# Engineering a nanobody against a copper-binding protein

A glutamate on one strand of the target, a copper-binding protein, offers a binder both a charged side chain and a surface to lean on. Three consecutive residues of the starting nanobody gathered around it. Nothing here was measured experimentally: all structures and binding effects are computational predictions.

Target sequence: MNLKIATALVLSLSTAGIARAEITVSEAYARAAMPSAPTGAIYMVLHNDGPEDDRLLAAESEIAAKTMLHGSSESAGGVMKMTGHAQGVVIPAGGSHAFAQGGDHVMLMGLTRSLEQGATVSLVLTFEQAGEMRLEVPVDLER

Starting nanobody: EVQLVESGGGVVQPGGSLRLSCVASRIDNTPSPMAWYRQTPGNQRDWLATITSLGDTNYADSVKGRFTVSRDNAKNTVYLQMNSLRPEDTALYYCRDFKYNYWGQGTLVTVSS

This is the structural model for those sequences.
Amino acid sequence: MNLKIATALVLSLSTAGIARAEITVSEAYARAAMPSAPTGAIYMVLHNDGPEDDRLLAAESEIAAKTMLHGSSESAGGVMKMTGHAQGVVIPAGGSHAFAQGGDHVMLMGLTRSLEQGATVSLVLTFEQAGEMRLEVPVDLER
Amino acid sequence: EVQLVESGGGVVQPGGSLRLSCVASRIDNTPSPMAWYRQTPGNQRDWLATITSLGDTNYADSVKGRFTVSRDNAKNTVYLQMNSLRPEDTALYYCRDFKYNYWGQGTLVTVSS
């Protein structure tokens, strides 16, 4: 009654290779809109090689007081708006999702230091299926 | 390794409030990203809210404005404050750790009219 319940439920489903192995990241870079700006952005492409959709639920970086998943969308009337992703960002099974300029991005608010060309920014991504992923993202102000 | 223990569930009237707690016992005391989920019989677990190690939060639309997730890293505890509860919020509520991909055992919330 005791042993089988504890072992079967918790460990085998959650940890079985689903974590970071199914999501890969390419073309990641960080930049600021202007020198010494208090806000920066991270762009990247997320690839999901797994059999199920995944969802980016959150991002965080110690370089920022607050980190948000933001989307840029064109409203009626052609005005670009920055919006938060309340439900996270879906990365389709076998597909990818781009965080590109003019679209979705990771917003870094209240930067504690300037984003200098050639430095790196620590980024932690939280995926619903893949779990926690830690990245070192290069700063590239010329992109 | 981590062990997660939820508490604070119970029976409450519609419109009422409850505060759930999730205490993590970790080999180290390093905070990790955490989330709350809930499950009704015959259905998959539904994501409700995530809180990062540094305290940034995101919410599902179904609970945004009514539920608030918070954390006290000194106590290795994550909270879910649930306000304006409705009968459809009746469920087993789980917390989850994303660093080790562990789940708690769940705490039952019943909102009865």
């Amino acid at each position: 009654m005791n042993l089988k319940i504890a072992t079967a439920l918790v460990l085998s489903l959650s940890t079985a290779g689903i974590a970071r192995a199914e999501i890969t990241v390419s073309e990641a870079y960080a930049r600021a809109a202007m020198p010494s700006a208090p806000t920066g952005a991270i762009y990247m492409v997320l690839h999901n090689d797994g059999p199920e959709d995944d969802r980016l639920l959150a991002a965080e970086s110690e370089i920022a007081a607050k980190t948000m998943l933001h989307g840029s969308s064109e409203s009626a009337g052609g005005v670009m708006k920055m919006t938060g992703h309340a439900q996270g960002v879906v990365i389709p099974a076998g597909g990818s999702h781009a965080f590109a300029q003019g679209g979705d991005h990771v917003m870094l608010m209240g930067l504690t230091r300037s984003l200098e060309q050639g430095a790196t920014v620590s980024l932690v991504l939280t995926f619903e299926q893949a779990g926690e992923m830690r990245l070192e993202v290069p700063v590239d102000l010329e992109r | 390794e981590v062990q997660l223990v939820e508490s604070g569930g119970g029976v409450v009237q519609p419109g009422g409030s409850l505060r759930l707690s999730c205490v993590a016992s970790r080999i180290d005391n390093t905070p990790s990203p955490m989330a709350w989920y809930r499950q009704t019989p015959g259905n998959q677990r539904d994501w409700l809210a995530t809180i990062t190690s540094l305290g940034d939060t995101n919410y599902a639309d179904s609970v945004k404005g009514r539920f608030t997730v918070s954390r006290d890293n000194a106590k290795n505890t994550v909270y879910l404050q649930m306000n304006s509860l409705r009968p459809e919020d009746t469920a087993l509520y789980y917390c989850r750790d994303f660093k080790y991909n562990y789940w708690g055992q769940g705490t039952l919330v019943t909102v009865s009219s």

Residues are numbered sequentially along each chain, not by an antibody scheme, and belong to the binder unless assigned to the target. The glutamate, target E60, met T52, S53 and L54 of the CDR2 loop. In CDR3, F98 lay among target L57, T126, F127, E128 and G131, while framework residues including Y37 and W47 widened the interface.

## Candidate 1: Y59E

With Y59E in CDR2, the target was predicted to be engaged better than by the starting design. The tyrosine had only grazed target A86 and Q87, and the glutamate grazed A86 alone, while F98 lost contact with target F127. These contacts did not explain the gain. Y59E was carried forward.

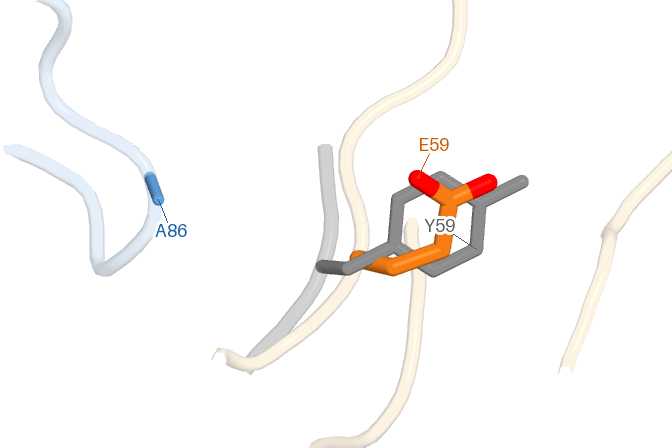
Y59E beside target A86, with the old side chain in gray, the new one in orange and the target in blue. The close-ups each come from a single predicted structure, whose polar contacts are dashed; the text goes by what most predictions agree on, which may be fewer bonds.

## Candidate 2: T52A/L54F/F98I

T52A/L54F/F98I altered CDR2 and CDR3 together, and predicted affinity worsened greatly. Isoleucine kept the contact with target T126 but lost those with target L57 and G131, along with the backbone hydrogen bond to target E132. F54 reached target E62, while D56 came close to the like-charged target E60. Losing the broad ring at position 98 was a plausible cost, although no mutation was tested separately.

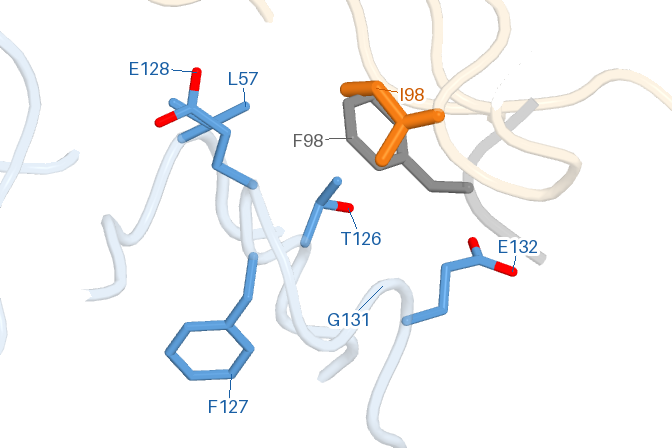
F98I among target L57, T126, F127, E128, G131 and E132.

## Candidate 3: N58M

N58M, in CDR2, amounted to a large downgrade in predicted binding. In the best design so far, the asparagine hydrogen-bonded to the backbone of target H85 and A86. With methionine, the nanobody could not be placed reliably on the target. Loss of the amide's hydrogen bonds may have been responsible.

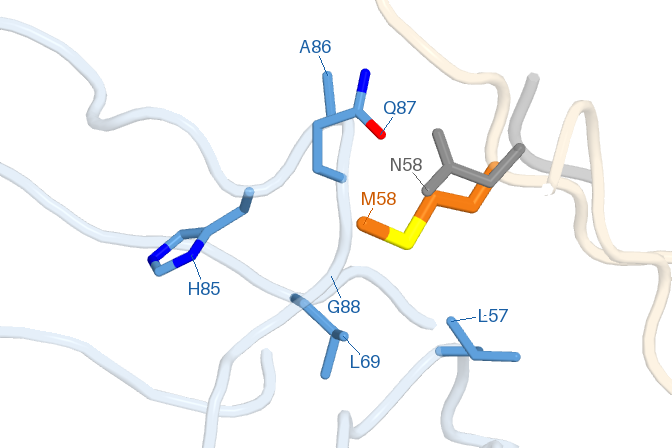
N58M with target L57, L69, H85, A86 and Q87.

## Candidate 4: T52N

Following T52N, the nanobody was predicted to bind much more weakly. Asparagine still rested against target E60 and added a hydrogen bond to the backbone of target A59, while S53 gained one to target E60. However, the backbone bonds from L54 to target E60 and from F98 to target E132 disappeared. The new bonds seemed to come at the expense of the wider fit.

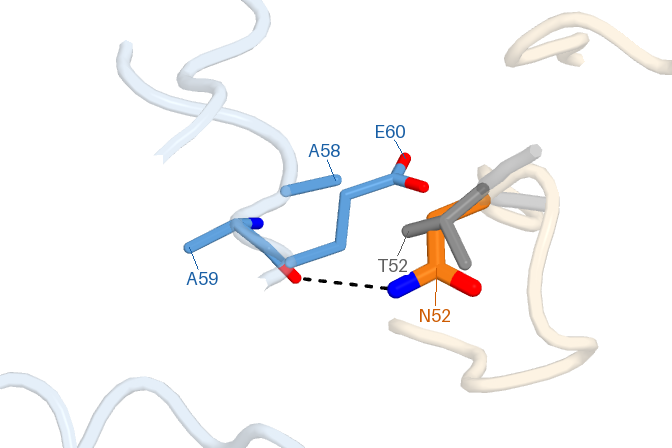
T52N beside target A58, A59 and E60.

## Candidate 5: S53H

Judged against the best design so far, the S53H variant's modelled hold was far looser. Histidine kept serine's backbone bond to target E60 and added hydrogen bonds to target E60 and E132. The only loss, between F98 and target G131, hardly explained so large a decline. Extra hydrogen bonds need not help, since polar groups must give up water to form them.

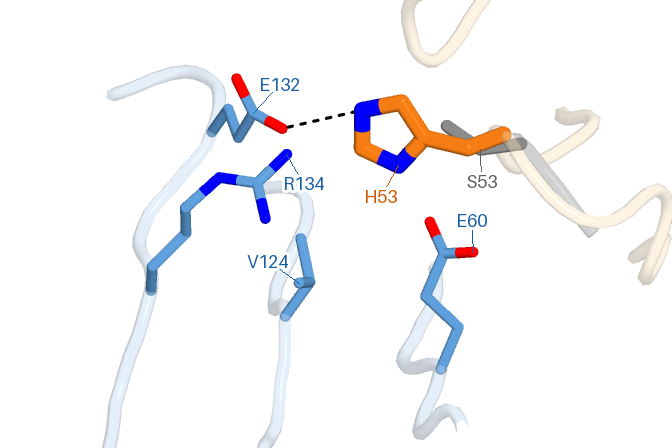
S53H with target E60, V124, E132 and R134.

## Candidate 6: L54F/D56S/K99N

With L54F/D56S/K99N in place, computed engagement was far worse than for the best design so far. Previously, L54 had lain against target E60, D56 in CDR2 had touched target K66 and bonded to the backbone of target T67, and K99 in CDR3 had met target E132. The variant yielded no trustworthy arrangement, and the loss could not be assigned to any one mutation.

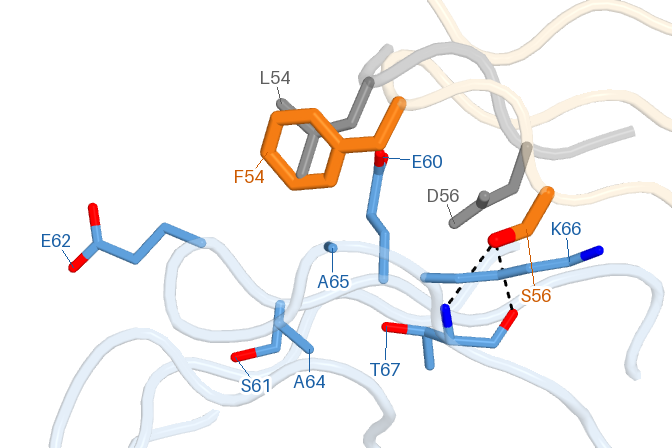
L54F/D56S near target E60, E62, K66 and T67.

## Candidate 7: L54I

For L54I, predicted affinity worsened. Leucine had packed against target E60 and bonded to it through the backbone, whereas isoleucine merely brushed target E60, S61, A64 and A65. A new hydrogen bond from S53 to target E60 did not compensate. Isoleucine branches closer to the main chain than leucine, which may have disturbed this turn of CDR2.

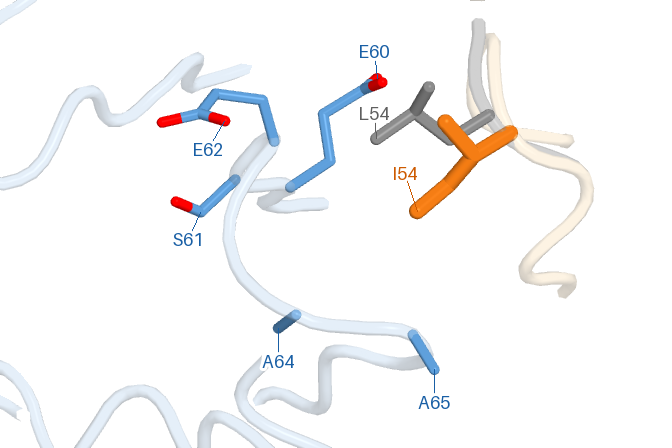
L54I with target E60, S61, E62, A64 and A65.

## Candidate 8: T52Q

T52Q was a severe downgrade to computed binding. Threonine had sat against target E60, but the glutamine variant found no dependable binding position. Together with T52N, this suggested that compact threonine fitted a space poorly suited to longer amides.

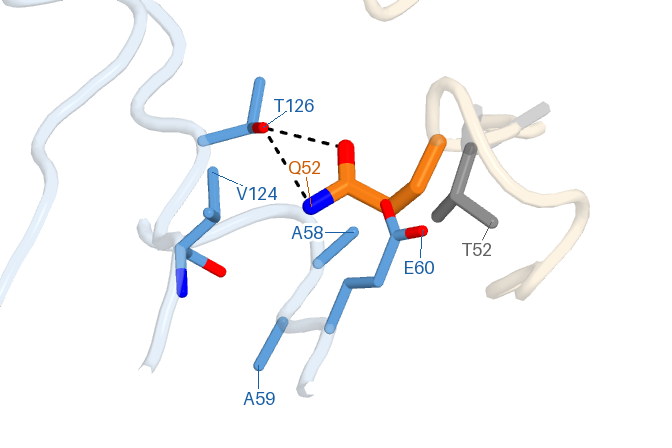
T52Q near target A58, A59, E60, V124 and T126.

## Candidate 9: K99R

Following K99R, the nanobody was expected to bind more strongly. Lysine had simply rested on target E132; arginine kept that contact and added a salt bridge. Its flat guanidinium group probably reached the carboxylate with better geometry while carrying the same charge. L54 also gained contact with target E62. The best design so far became Y59E/K99R.

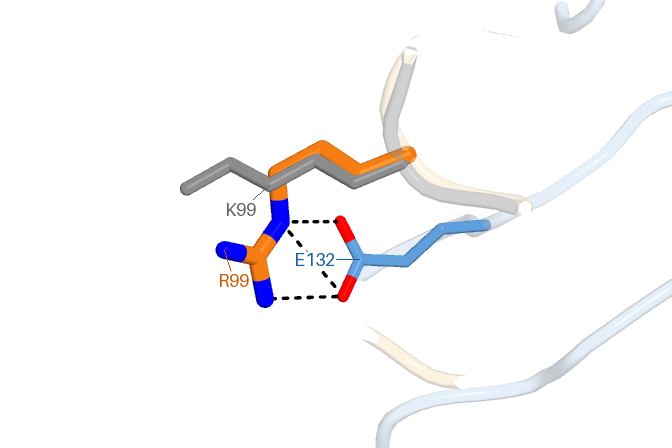
K99R beside target E132.

## Candidate 10: N58S

Compared with the best design so far, the N58S variant had a looser predicted hold. Asparagine, at this stage, hydrogen-bonded to the backbone of target L57, which serine scarcely reached. Although still polar, the side chain was probably too short to span the gap.

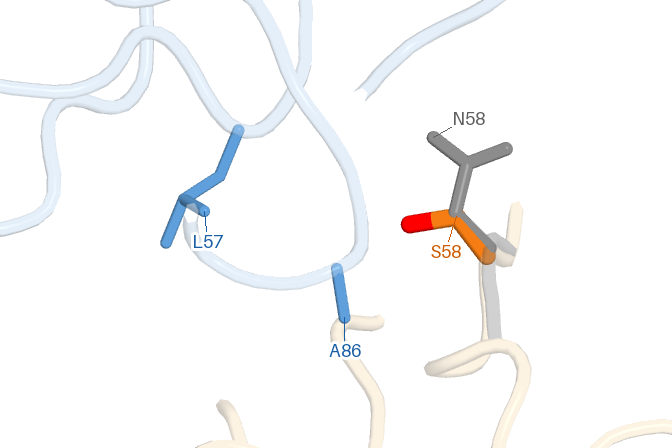
N58S with target L57 and A86.

## Candidate 11: N58Y

With N58Y in place, the target was predicted to be engaged about as well as by the best design so far. Tyrosine exchanged the bond to target L57 for bonds to the backbone of target A59 and T67, and lay against target A58, M68 and L69. T50 and D56 also gained contacts, but F98 lost its backbone bond to target E132. Gains and losses apparently balanced, and Y59E/K99R remained the reference.

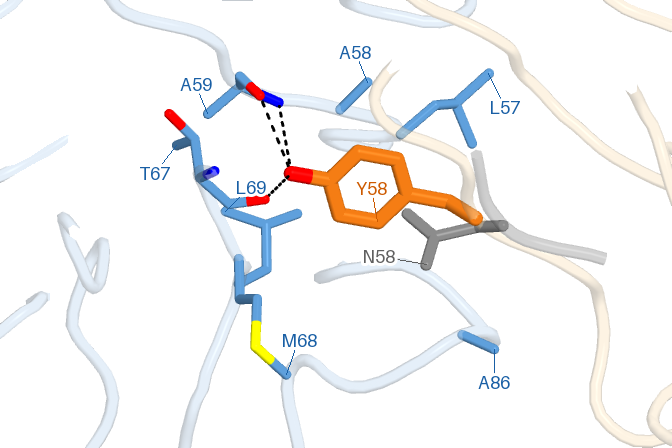
N58Y among target L57, A58, A59, T67, M68 and L69.

## Candidate 12: S53Y/D56W/N58R

S53Y/D56W/N58R enlarged three CDR2 side chains, and computed affinity worsened sharply. Y53 reached target E62, V124 and R134, and R58 bonded to the backbone of target L57, H85 and A86. Yet W56 lost aspartate's bond to target T67, Y37 lost its bond to target E128, and W47 left target Q87. The combined bulk may have shifted the framework.

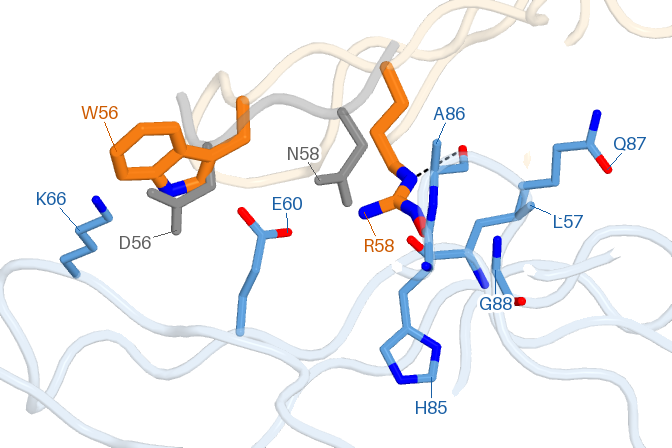
D56W/N58R with target L57, E60, K66, H85 and A86.

## Candidate 13: R96H

R96H, in CDR3, represented a major downgrade in predicted binding. Arginine had hydrogen-bonded to the backbone of target E128, and with histidine the complex could not be modelled with confidence. The shorter, usually neutral side chain probably lacked the reach or charge suited to this acidic loop.

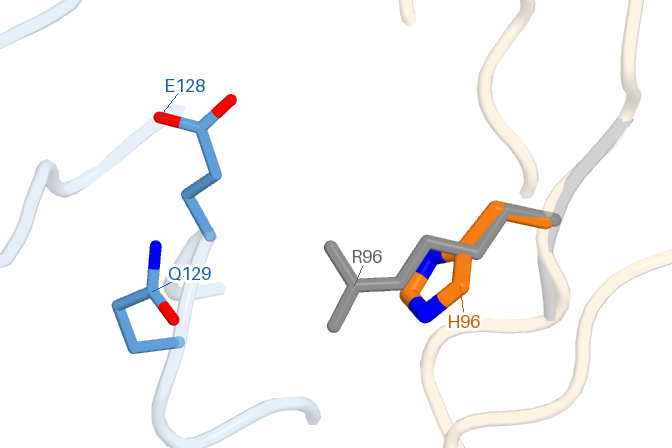
R96H, laid onto the earlier design's pose, beside target E128 and Q129.

## Candidate 14: E59R

Following E59R, the nanobody was predicted to bind about as strongly as before. Both side chains only skimmed target A86 and Q87. Indifference to a charge reversal suggested that the earlier benefit of Y59E had not depended on negative charge. The best design so far was unchanged.

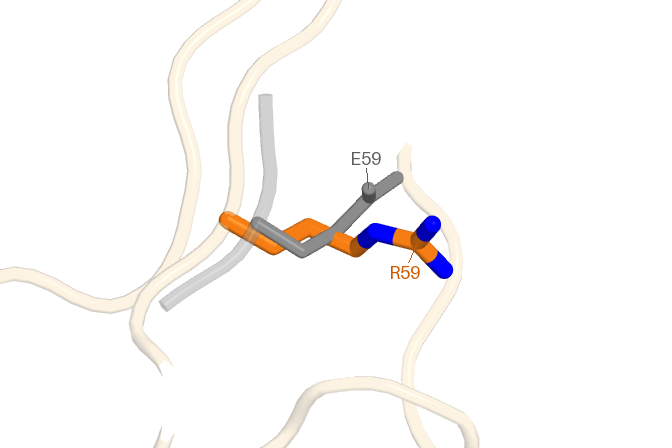
E59R, with no target residue close enough to be drawn.

## Candidate 15: S53Y

Against the best design so far, the S53Y variant's computed hold was much looser. Tyrosine retained the backbone bond to target E60, leaned on target E60 and V124, and bonded to target E62. Meanwhile D56 lost target K66 and T67 and approached the negative charge of target E60. As with histidine, a ring at position 53 seemed to gain local contacts while disturbing others.

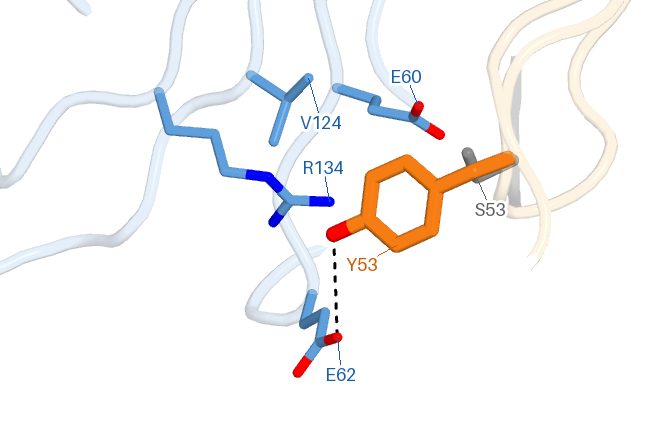
S53Y with target E60, E62, V124 and R134.

## Candidate 16: D56V

With D56V in place, modelled engagement was worse than for the best design so far. Aspartate had lain against target K66 and bonded to the backbone of target T67. Valine made only glancing contact with target A59, E60 and T67. Its side chain cannot hydrogen-bond, a loss that probably outweighed a new bond between T52 and target E60.

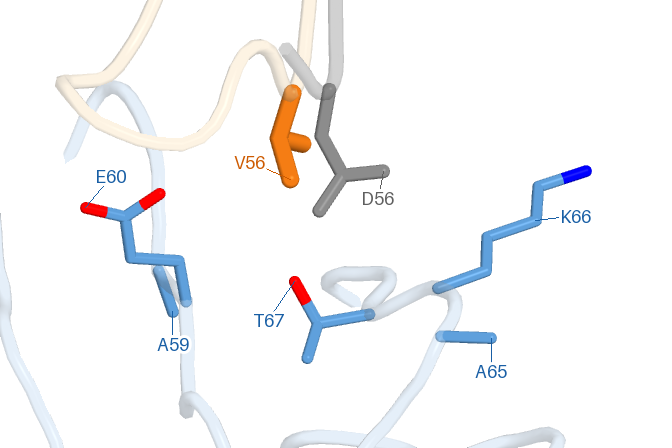
D56V near target A59, E60, K66 and T67.

## Candidate 17: T50W/T52N/N58I

For T50W/T52N/N58I, all in CDR2, predicted affinity fell steeply. T50 had lightly touched target L57 and A58, T52 had met target E60, and N58 had bonded to target L57. No reliable complex emerged for the variant. T52N had been very damaging alone, so the roles of the other mutations remained uncertain.

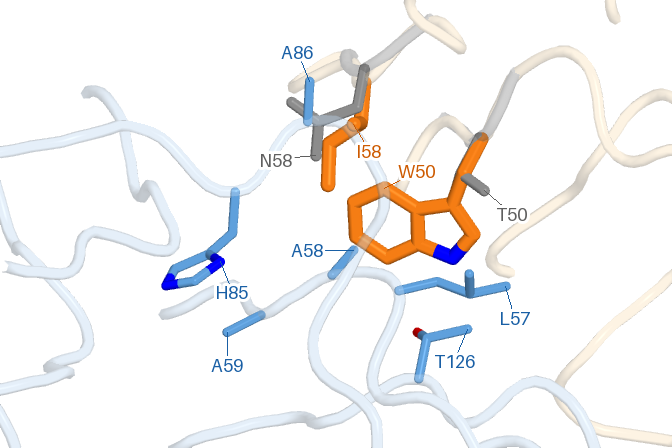
T50W/N58I, laid onto the earlier design's pose, near target L57, A58, A59 and A86.

## Candidate 18: N58Y/E59R/N101K

N58Y/E59R/N101K was an upgrade to predicted binding, and all three mutations were kept. Y58 again traded the bond to target L57 for bonds to target A59 and T67 and contacts with target A58, M68 and L69. This time F98 kept its backbone bond. R59 stayed peripheral, and framework D61 gained a backbone bond to target A86.

In CDR3, N101 had made no steady contact, whereas K101 hydrogen-bonded to the backbone of target A130. Because N58Y and E59R were each neutral alone, the lysine plausibly contributed, but its own effect could not be separated from cooperation among the three.

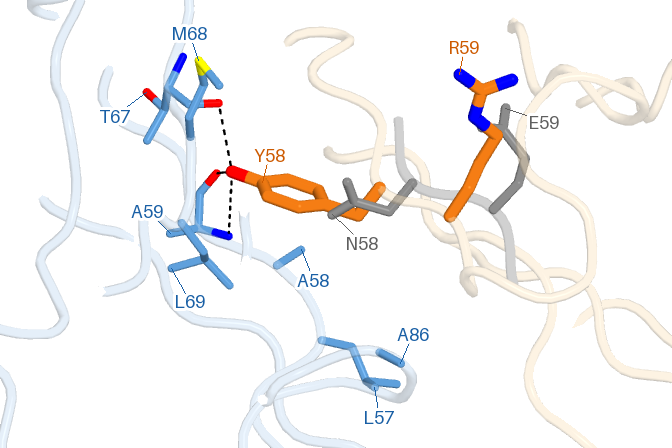
N58Y/E59R with target A58, A59, T67, M68, L69 and A86.

## The resulting design

Candidate 18 was the best overall. It differed from the start by N58Y/Y59R/K99R/N101K and was predicted to bind far better, with a confidently modelled interface.

Final nanobody: EVQLVESGGGVVQPGGSLRLSCVASRIDNTPSPMAWYRQTPGNQRDWLATITSLGDTYRADSVKGRFTVSRDNAKNTVYLQMNSLRPEDTALYYCRDFRYKYWGQGTLVTVSS

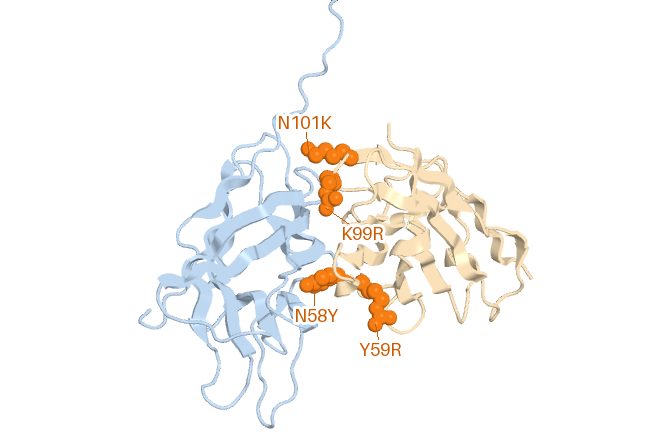
The whole final complex, with the target in pale blue, the binder in pale orange and side chains that differ from the start as orange spheres.

## What the target wants from a binder

Around target E60, the predictions favored the original CDR2 residues: compact T52, small S53 and leucine at 54, with D56 bonding to the backbone of target T67. Position 58 did best with asparagine or tyrosine, both able to hydrogen-bond to the target backbone. Position 59 accepted either charge.

Along target residues T126 to E132, the predictions favored an aromatic F98 flanked by long, basic side chains: R96 for the backbone of target E128, R99 for a salt bridge with target E132 and, in combination with Y58 and R59, K101 for the backbone of target A130. P33, Y37, W47 and D61 also supported the interface but were never varied.

The predictions disfavored amides at 52, rings at 53, isoleucine at 54, valine at 56, methionine or serine at 58, and histidine at 96. New side-chain contacts seldom improved predicted binding when they came at the cost of existing hydrogen bonds involving the backbone.